# Tuning a minibinder against a bifunctional nuclease family protein

The target is a bifunctional nuclease family protein from the Terrabacteria group.

Target sequence: MPAGLNPMVVESVRVHMLSSQHVVILKEVEQDRYLPIWIGSNEAEAIARRLQGVTPERPMTHDLFATALAELGVALKQVIVSGLAEATFMARLVVEADGRTLELDARPSDAIALALRADAPIFATDGVLDEAGVRASDAEDPEPDDARLSVFRDFINSLETPDEGGEAGGAGGAGGRGGPELP

Starting binder: HRKMSKRDRRELEEDHEEFLERIEARGGRMSEEEEIILEDAEYLLNEGDDLEDYIFFLAYVRQVRRRR

Here is the predicted structure of the unmutated complex.
């Protein structure tokens, strides 16, 4: 297992109302650092139902999978959320079967849903938290440590803005040409 | 529950102003994602100060940033 595993809990699962996208927020147990993970609606529902203790009349896919592991004598020991591959988070299921430890690749949403059902701990690597984590606290940092923490400012700075004085005199077609002023 | 820090709120205020200036500089046009970001930011500044709502806002902004 990679060094620097940080225990996490599921803080919440929400629909971002304006975009209709689902997100699970993991919170670091020992720090005010959060890891938002965008997930599919089915997986969000599976996580939310387990958090709320809702038992469906028939097992859903994650319930069935957890039962199958238990019946086959496979213990889910932990799940690890790690790095971004092409803007996609990765996860691994660490399982034990017949005295052997195996690691299975999984979507973080599925891994979290299974971890909650098996009461298995959830970890995130230092790397994923450094790259995608969000720190938030009640108190202003008395000395900024020079870390660039403003996600919104970074977004604003990345916008395609002509930011040039005056536009070239072309009557632009649709598409909002705001070309730079030529020197 | 927990509230945004005063520092984070001041940053959001400053960034909101900068965002509006950038939008105005290009004629006021916004993509659907930018409209959502603006509405979320204004909600946080005008009606809400919940830390969780701020975290969700940042999550969405980062997602939009990465897709571009």
């Amino acid at each position: 297992m990679p060094a620097g595993l940080n225990p996490m809990v599921v803080e919440s699962v929400r629909v971002h109302m304006l975009s209709s996208q689902h997100v699970v927020i993991l919170k670091e147990v020992e720090q005010d650092r959060y890891l938002p993970i965008w997930i599919g609606s089915n997986e969000a529902e599976a996580i939310a139902r387990r958090l709320q203790g809702v038992t469906p009349e028939r097992p859903m896919t994650h319930d069935l999978f957890a039962t199958a592991l238990a019946e086959l004598g496979v213990a889910l020991k932990q799940v690890i959320v790690s790095g971004l591959a092409e803007a996609t988070f990765m996860a691994r299921l660490v399982v034990e079967a017949d005295g052997r430890t195996l690691e299975l690749d999984a979507r973080p949403s599925d891994a979290i849903a299974l971890a909650l059902r098996a009461d298995a701990p959830i970890f995130a690597t230092d790397g994923v938290l450094d790259e995608a984590g969000v720190r938030a606290s009640d108190a202003e940092d008395p000395e900024p440590d020079d870390a660039r923490l403003s996600v919104f400012r970074d977004f604003i700075n990345s916008l395609e803005t002509p930011d040039e004085g005056g536009e070239a005199g072309g009557a632009g077609g649709a598409g909002g040409r705001g070309g730079p002023e030529l020197p | 529950h927990r509230k945004m820090s005063k520092r984070d709120r001041r940053e959001l205020e400053e960034d909101h102003e900068e965002f509006l200036e950038r939008i105005e500089a290009r004629g006021g046009r916004m993509s659907e994602e930018e409209e959502i970001i603006l509405e979320d930011a204004e909600y946080l500044l005008n009606e809400g100060d919940d830390l969780e709502d701020y975290i969700f806002f940042l999550a969405y902004v980062r997602q939009v940033r990465r897709r571009r």

Every structure and outcome here is a computer prediction, with no laboratory measurement behind it.

## 1. Ile55→Trp

Ile55, in the binder's third helix, rests against the target's Ile25, Tyr34 and Ala136. How would binding shift with tryptophan here? It is predicted to weaken sharply.

The variant has no reliable bound structure. Most likely, the bulky indole cannot fit a space that suits isoleucine. The starting design remains the incumbent, the best so far.

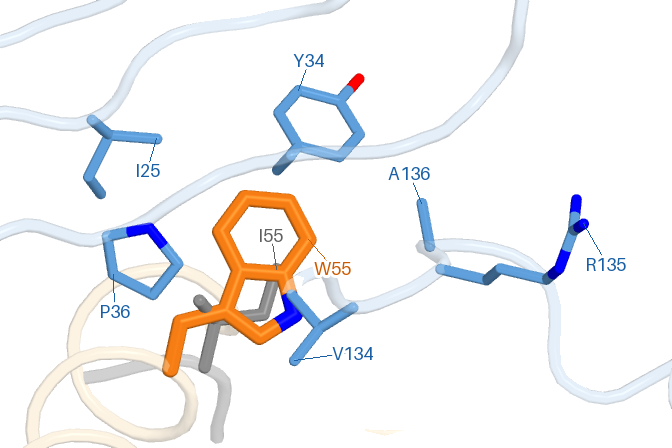
Ile55→Trp near target Ile25, Tyr34 and Ala136, with the old side chain gray, the new one orange and target residues blue. Dashes in these pictures mark polar contacts in a single prediction; the description keeps to bonds found in a majority of the models.

## 2. Arg22→Tyr

In the binder's first helix, Arg22 lies against target Ile156 and hydrogen-bonds to its backbone. Does a tyrosine variant bind more or less avidly? Less avidly, the prediction says, so it is dropped.

Tyr22 touches target Leu159 instead, the binder shifts, and its Arg65 loses a salt bridge to target Asp154. A rigid ring probably cannot reach the backbone as a flexible side chain does.

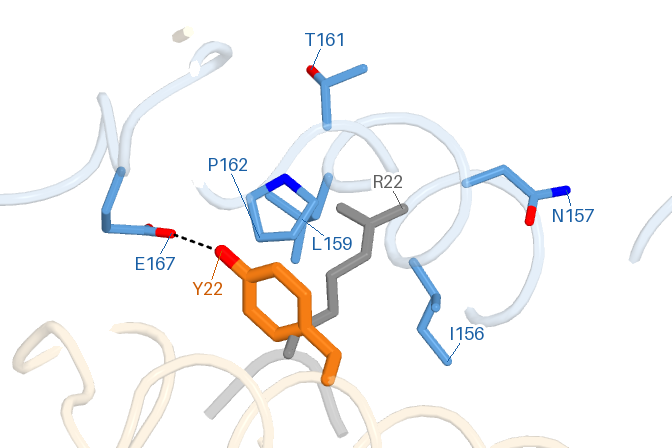
Arg22→Tyr beside target Ile156 and Leu159.

## 3. Arg62→Gln

The binder's Arg62, in helix 3, hydrogen-bonds to the target backbone at Ala132 and Gly133 and touches Ala132 and Val151. Glutamine here: keep or toss? Keep, because predicted binding improves. This variant becomes the incumbent.

Gln62 retains just the hydrogen bond and packing with Ala132, so the contacts do not explain the gain. Perhaps a shorter, neutral donor is easier to bury.

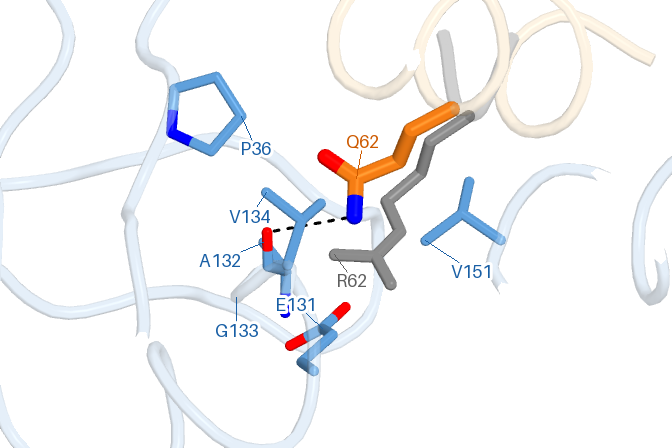
Arg62→Gln with target Ala132, Gly133 and Val151.

## 4. Ala25→Ile, Asp53→Trp and Gln62→Trp

Binder Ala25, in helix 1, grazes target Pro162. In helix 3, Asp53 forms a salt bridge with target Arg14, and Gln62 bonds to target Ala132. Do these mutations reduce binding? Yes, predicted binding falls steeply, and the incumbent stays.

No dependable complex emerges. Losing two polar contacts while adding two large rings is a plausible cause, but no single mutation can be blamed.

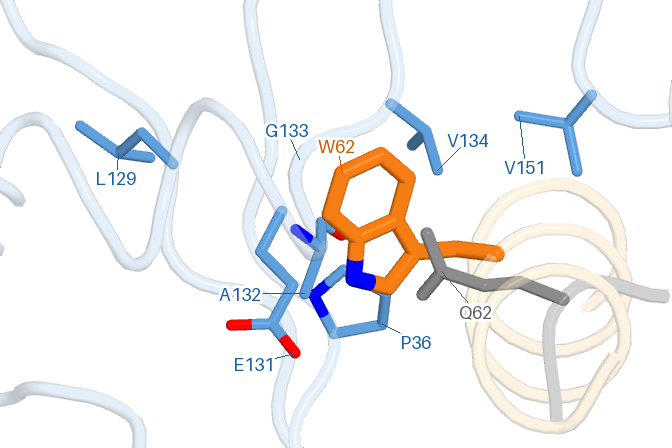
Gln62→Trp, overlaid on the earlier design's pose, near target Ala132 and Val151.

## 5. Arg22→Lys

The binder's Arg22 still holds the backbone of target Ile156. Does lysine gain or lose affinity here? Neither: predicted affinity is conserved, and the incumbent stands.

Lys22 preserves the hydrogen bond and packing, and also touches target Leu159. Unlike tyrosine, it is a flexible, positively charged donor, which probably lets it do arginine's job.

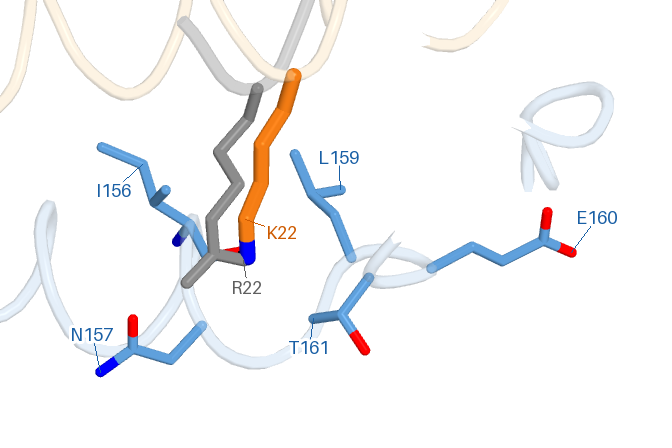
Arg22→Lys alongside target Ile156 and Leu159.

## 6. Ile55→Tyr

How would binding shift if tyrosine replaced binder Ile55 against target Ile25, Tyr34 and Ala136? It is expected to weaken greatly, so isoleucine stays.

As with tryptophan, the binder cannot be placed with confidence. Both results suggest a snug hydrophobic site with no room for a large ring.

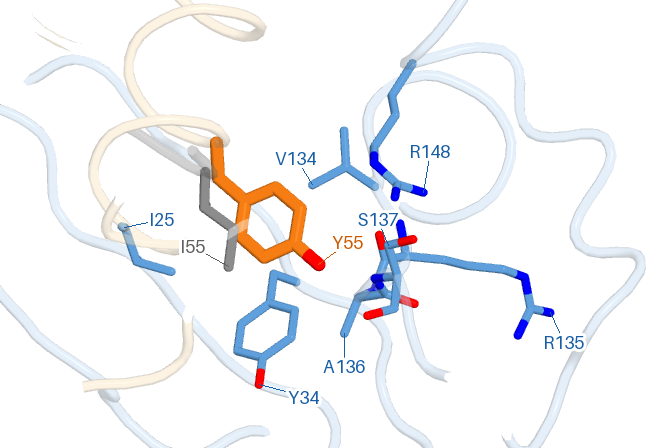
Ile55→Tyr among target Ile25, Tyr34 and Ala136.

## 7. Glu18→Gln

Glu18, in binder helix 1, leans on target Ile156. With glutamine, does the binder hold on more or less avidly? Apparently neither. Computed binding is about level, and the mutation is set aside.

Gln18 makes the same contact, while binder Lys6 picks up target Glu140. The packing probably relies on the methylene groups that glutamate and glutamine share.

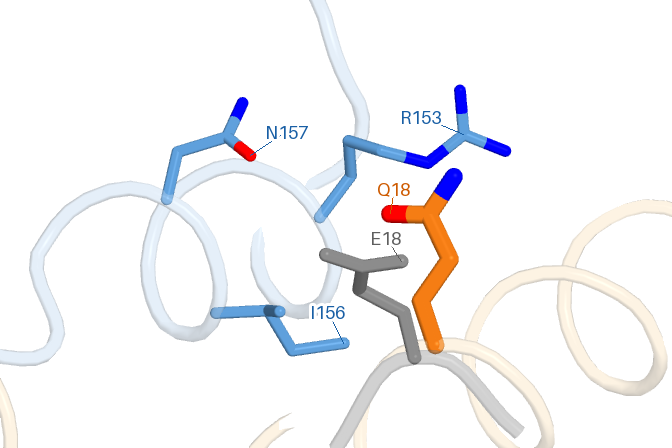
Glu18→Gln near target Arg153, Ile156 and Asn157.

## 8. Glu52→Leu

Binder Glu52, early in helix 3, hydrogen-bonds to target Ser12. Is leucine one to keep or toss? Either would do, as predicted binding is unaffected. The incumbent keeps glutamate.

Leu52 trades the bond for packing on target Glu11, and binder Asp50 gains a salt bridge to target Arg14. The Ser12 bond seems dispensable, or easily offset.

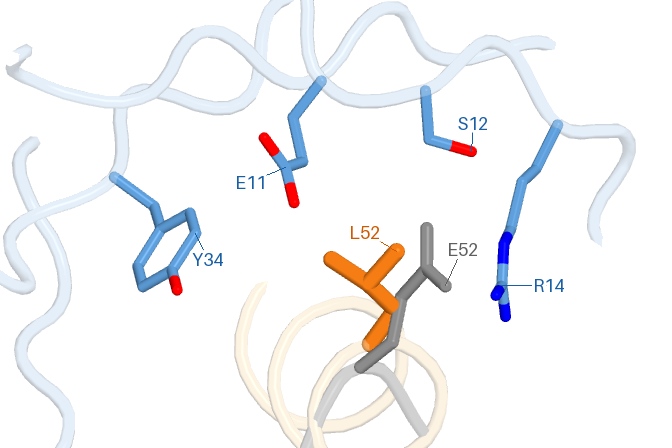
Glu52→Leu with target Glu11, Ser12 and Arg14.

## 9. Phe19→Leu, Arg22→Lys and Arg66→Lys

In binder helix 1, Phe19 nestles among target Phe152, Phe155, Ile156 and Leu159, and Arg22 bonds to Ile156. Arg66, in helix 3, touches target Ala87. Does this trio reduce binding? No, modelled binding holds, though the incumbent is not displaced.

Leu19 keeps Phe152 and Ile156, Lys22 keeps the backbone bond, and Lys66 only brushes target Ala132. A smaller hydrophobic residue at 19 appears adequate in this company.

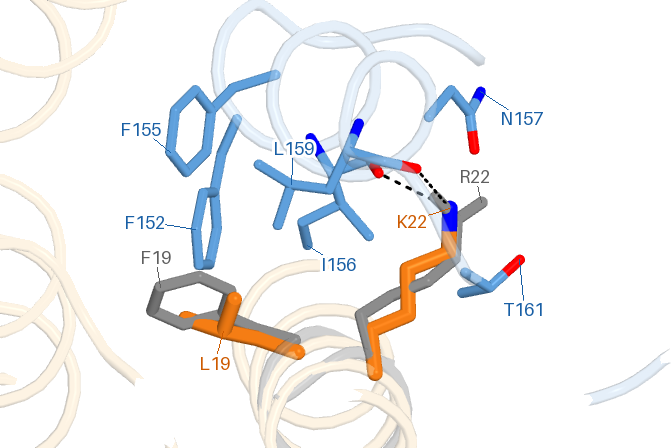
Arg22→Lys and Phe19→Leu against target Phe152, Phe155 and Ile156.

## 10. Glu14→Ser, Glu52→Gln and Leu58→Tyr

Binder Glu14, in helix 1, hardly reaches target Arg153. In helix 3, Glu52 bonds to target Ser12, and Leu58 sits on target Val134 and Val151. Does the variant gain or lose affinity? It loses a great deal of predicted affinity and is discarded.

Yet Ser14 bonds to Arg153, Gln52 bonds to target Glu11 and Ser12, and Tyr58 meets both valines. Binder Ser5 loses its backbone bond to target Ser137, but the contacts offer no clear explanation. Burying the tyrosine hydroxyl is one possible cost.

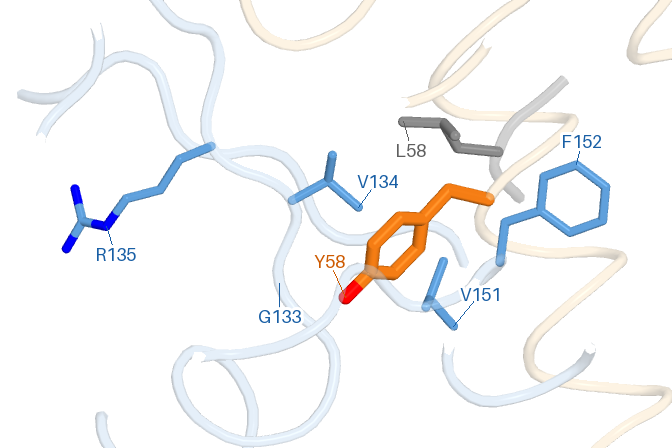
Leu58→Tyr beside target Val134 and Val151.

## 11. Arg22→Lys, Ala25→Arg and Phe56→Ile

Binder Arg22 bonds to target Ile156, and Ala25 skims target Pro162. Phe56, in helix 3, covers the target's strand residues Ser12, Arg14, Val23 and Ile25. How would binding shift with all three mutated? It is predicted to strengthen, making this the new incumbent.

Lys22 bonds to the backbones of target Ile156 and Leu159, Arg25 stays peripheral, and Ile56 exchanges Ser12 for target His16. Binder Asp40 also settles against His16, while Asp50 pairs with target Arg14. Isoleucine may let the binder sit better on the strands, but the credit belongs to the set.

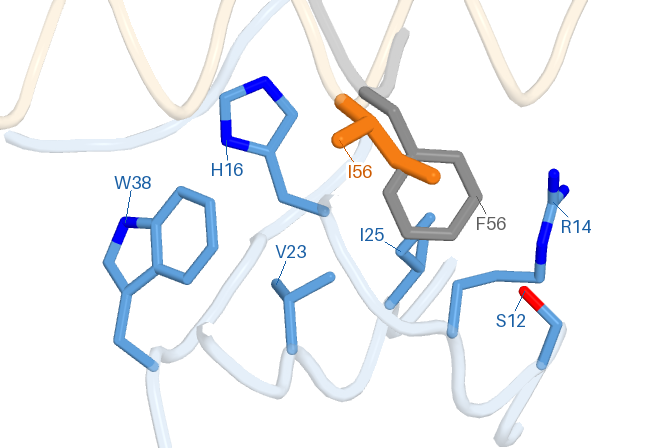
Phe56→Ile over target Arg14, His16, Val23 and Ile25.

## 12. Leu51→Lys

Leu51, at the start of binder helix 3, touches target Ala136 and Ser137. Does lysine make binding more or less avid? Neither, by prediction, so leucine remains.

Lys51 hydrogen-bonds to target Tyr34 and the Ala136 backbone and forms a salt bridge with target Asp138. Binder Ser5 loses its backbone bond. The cost of stripping water from lysine may cancel what the new contacts offer.

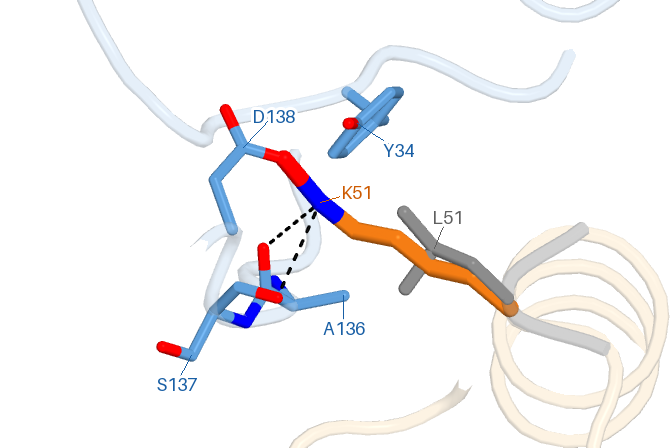
Leu51→Lys near target Tyr34, Ala136 and Asp138.

## 13. Lys22→Arg, Arg25→Glu and Ile56→Phe

Binder Lys22 bonds to target Ile156 and Leu159, Arg25 grazes target Pro162, and Ile56 lies on target Arg14, His16, Val23 and Ile25. Two reversions and a charge swap: keep or toss? Toss, since predicted binding worsens.

Arg22 lacks the Leu159 bond, Glu25 makes no lasting contact, and Phe56 gives up His16. Binder Asp40 and Asp50 lose their recently gained contacts too. This mirrors variant 11, again without isolating a cause.

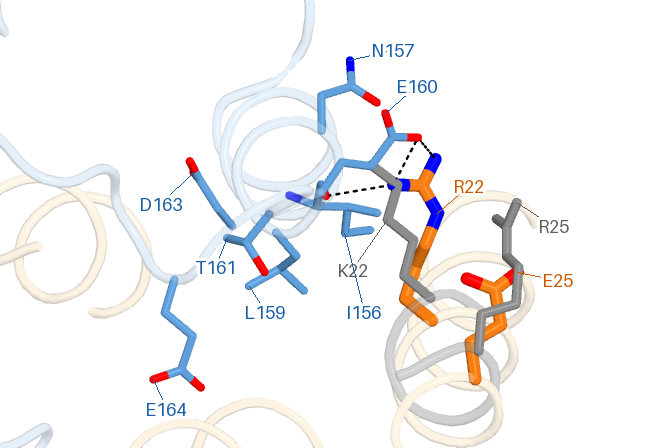
Lys22→Arg and Arg25→Glu near target Ile156, Leu159 and Glu160.

## 14. Gly27→Val, Arg29→Val and Ile56→Asp

In the loop after binder helix 1, Gly27 has no regular partner and Arg29 touches target Pro183. Binder Ile56 covers the patch around target Val23 and Ile25. Do these mutations reduce binding? Yes, drastically in the prediction, and none is kept.

No trustworthy binding arrangement is found. A carboxylate on a hydrophobic patch is probably costly, although replacing glycine could also strain the loop.

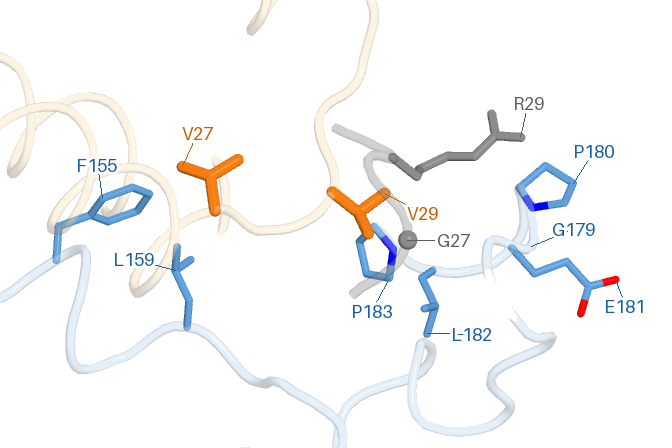
Arg29→Val and Gly27→Val, overlaid on the earlier design's pose, near target Leu182 and Pro183.

## 15. Arg7→Ile, Arg29→Pro and Glu39→Arg

Binder Arg7, in helix 1, bonds to the backbone of target Glu143. Loop residue Arg29 meets target Pro183, and Glu39, in helix 2, rests on target Leu18. Is affinity gained or lost? Neither: computed affinity is conserved, and the incumbent carries on.

Ile7 touches target Glu140, Pro29 has no persistent contact, and Arg39 still meets Leu18. Since that contact survives a charge reversal, it probably depends on the side chain's carbon stem.

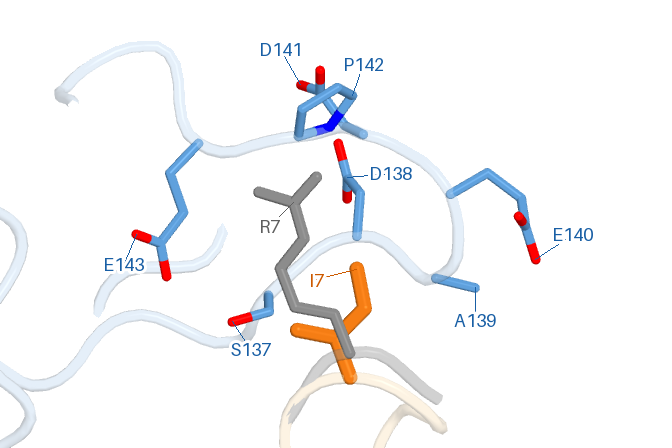
Arg7→Ile beside target Glu140 and Glu143.

## 16. Glu52→Lys

Binder Glu52 now bonds to target Ser12 and pairs with target Arg14, but sits near the target's negative Glu11. How would binding shift with lysine? It is not expected to move, and glutamate stays.

Lys52 forms a salt bridge with Glu11 while approaching the positive Arg14. Either charge finds one attraction and one repulsion, which plausibly explains the tie.

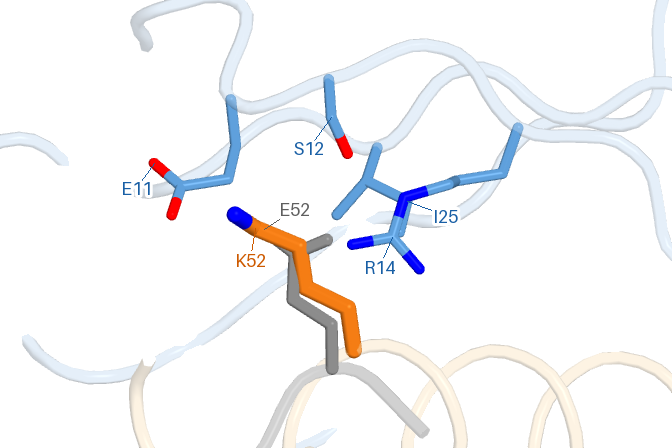
Glu52→Lys with target Glu11, Ser12 and Arg14.

## 17. Ser31→Asp, Leu58→Phe and Arg68→Gln

Binder loop residue Ser31 has no stable contact, Leu58 sits on target Val134 and Val151, and the terminal Arg68 brushes target Phe155 and Leu159. Does this variant bind more or less avidly? Predicted binding looks unchanged, so it is not adopted.

Phe58 keeps both valines, while Asp31 and Gln68 contribute little or no contact. A ring apparently fits at 58, so ring size alone is unlikely to explain variant 10.

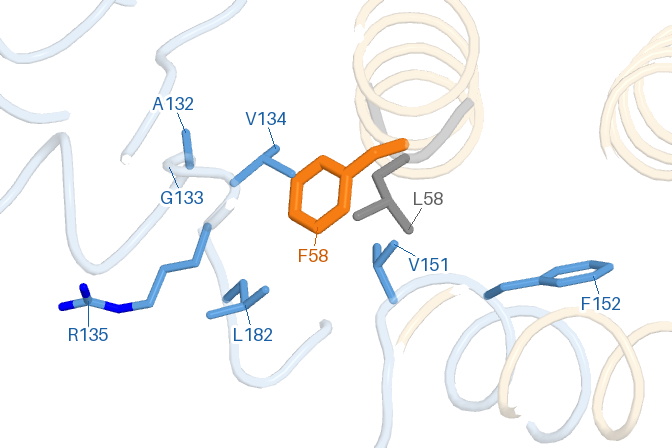
Leu58→Phe against target Val134 and Val151.

## 18. Lys3→Arg

Lys3, in the binder's opening loop, only skims target Ser137 and Asp138. Arginine here: keep or toss? Either, because modelled binding is unaffected. The incumbent stays.

Arg3 is just as loosely engaged, so this conservative swap probably has little to act on.

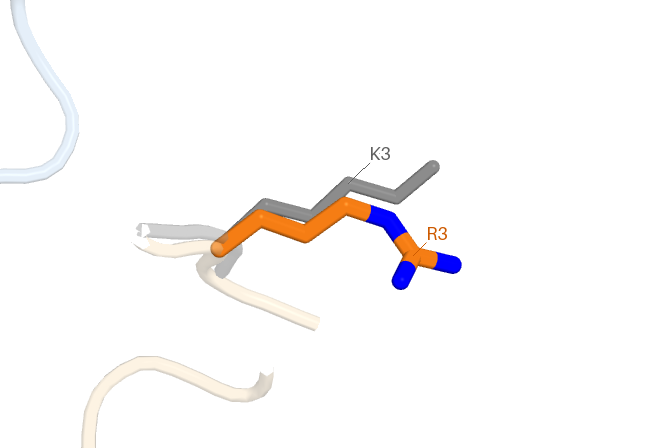
Lys3→Arg, with no target residue near enough to draw.

## What this target wants from a binder

The best design is variant 11, which carries Arg22→Lys, Ala25→Arg, Phe56→Ile and the earlier Arg62→Gln. It is predicted to bind far better than the starting design, with a confidently modelled interface.

Final binder: HRKMSKRDRRELEEDHEEFLEKIERRGGRMSEEEEIILEDAEYLLNEGDDLEDYIIFLAYVQQVRRRR

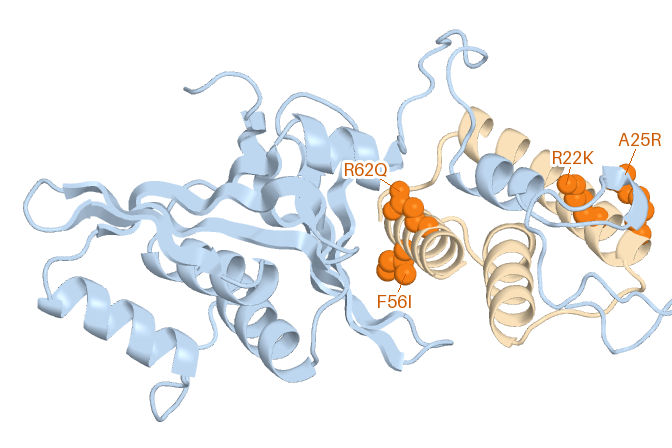
The final complex, with the target pale blue, the binder pale orange and side chains that differ from the start as orange spheres.

The predictions favor a hydrophobic face on binder helix 3, with compact, branched side chains at 55 and 56 over the target's strands. Isoleucine suits both, although its benefit at 56 appears only alongside other mutations. Binder Ala59 and Tyr60 meet target Trp38, and position 58 accepts leucine or phenylalanine. Binder Leu12, Phe19, Ile37, Phe57, Val61 and Val64 gather around the target helix bearing Phe152 and Phe155. Of that group only 19 is varied, and leucine seems tolerable there.

Around this core, the predictions favor flexible donors that reach the target backbone: glutamine at 62, and lysine or arginine at 22. The best design also pairs its Asp15 with target Arg153, and its Asp50 and Asp53 with target Arg14. Binder positions 3, 18, 51 and 52 are forgiving, and extra polar contacts there need not improve predicted binding.

The clearest things to avoid are large aromatics at 55 and tyrosine at 22. Aspartate at 56, tryptophan at 53 or 62, and tyrosine at 58 are also suspect, though each is seen only in combination with other mutations.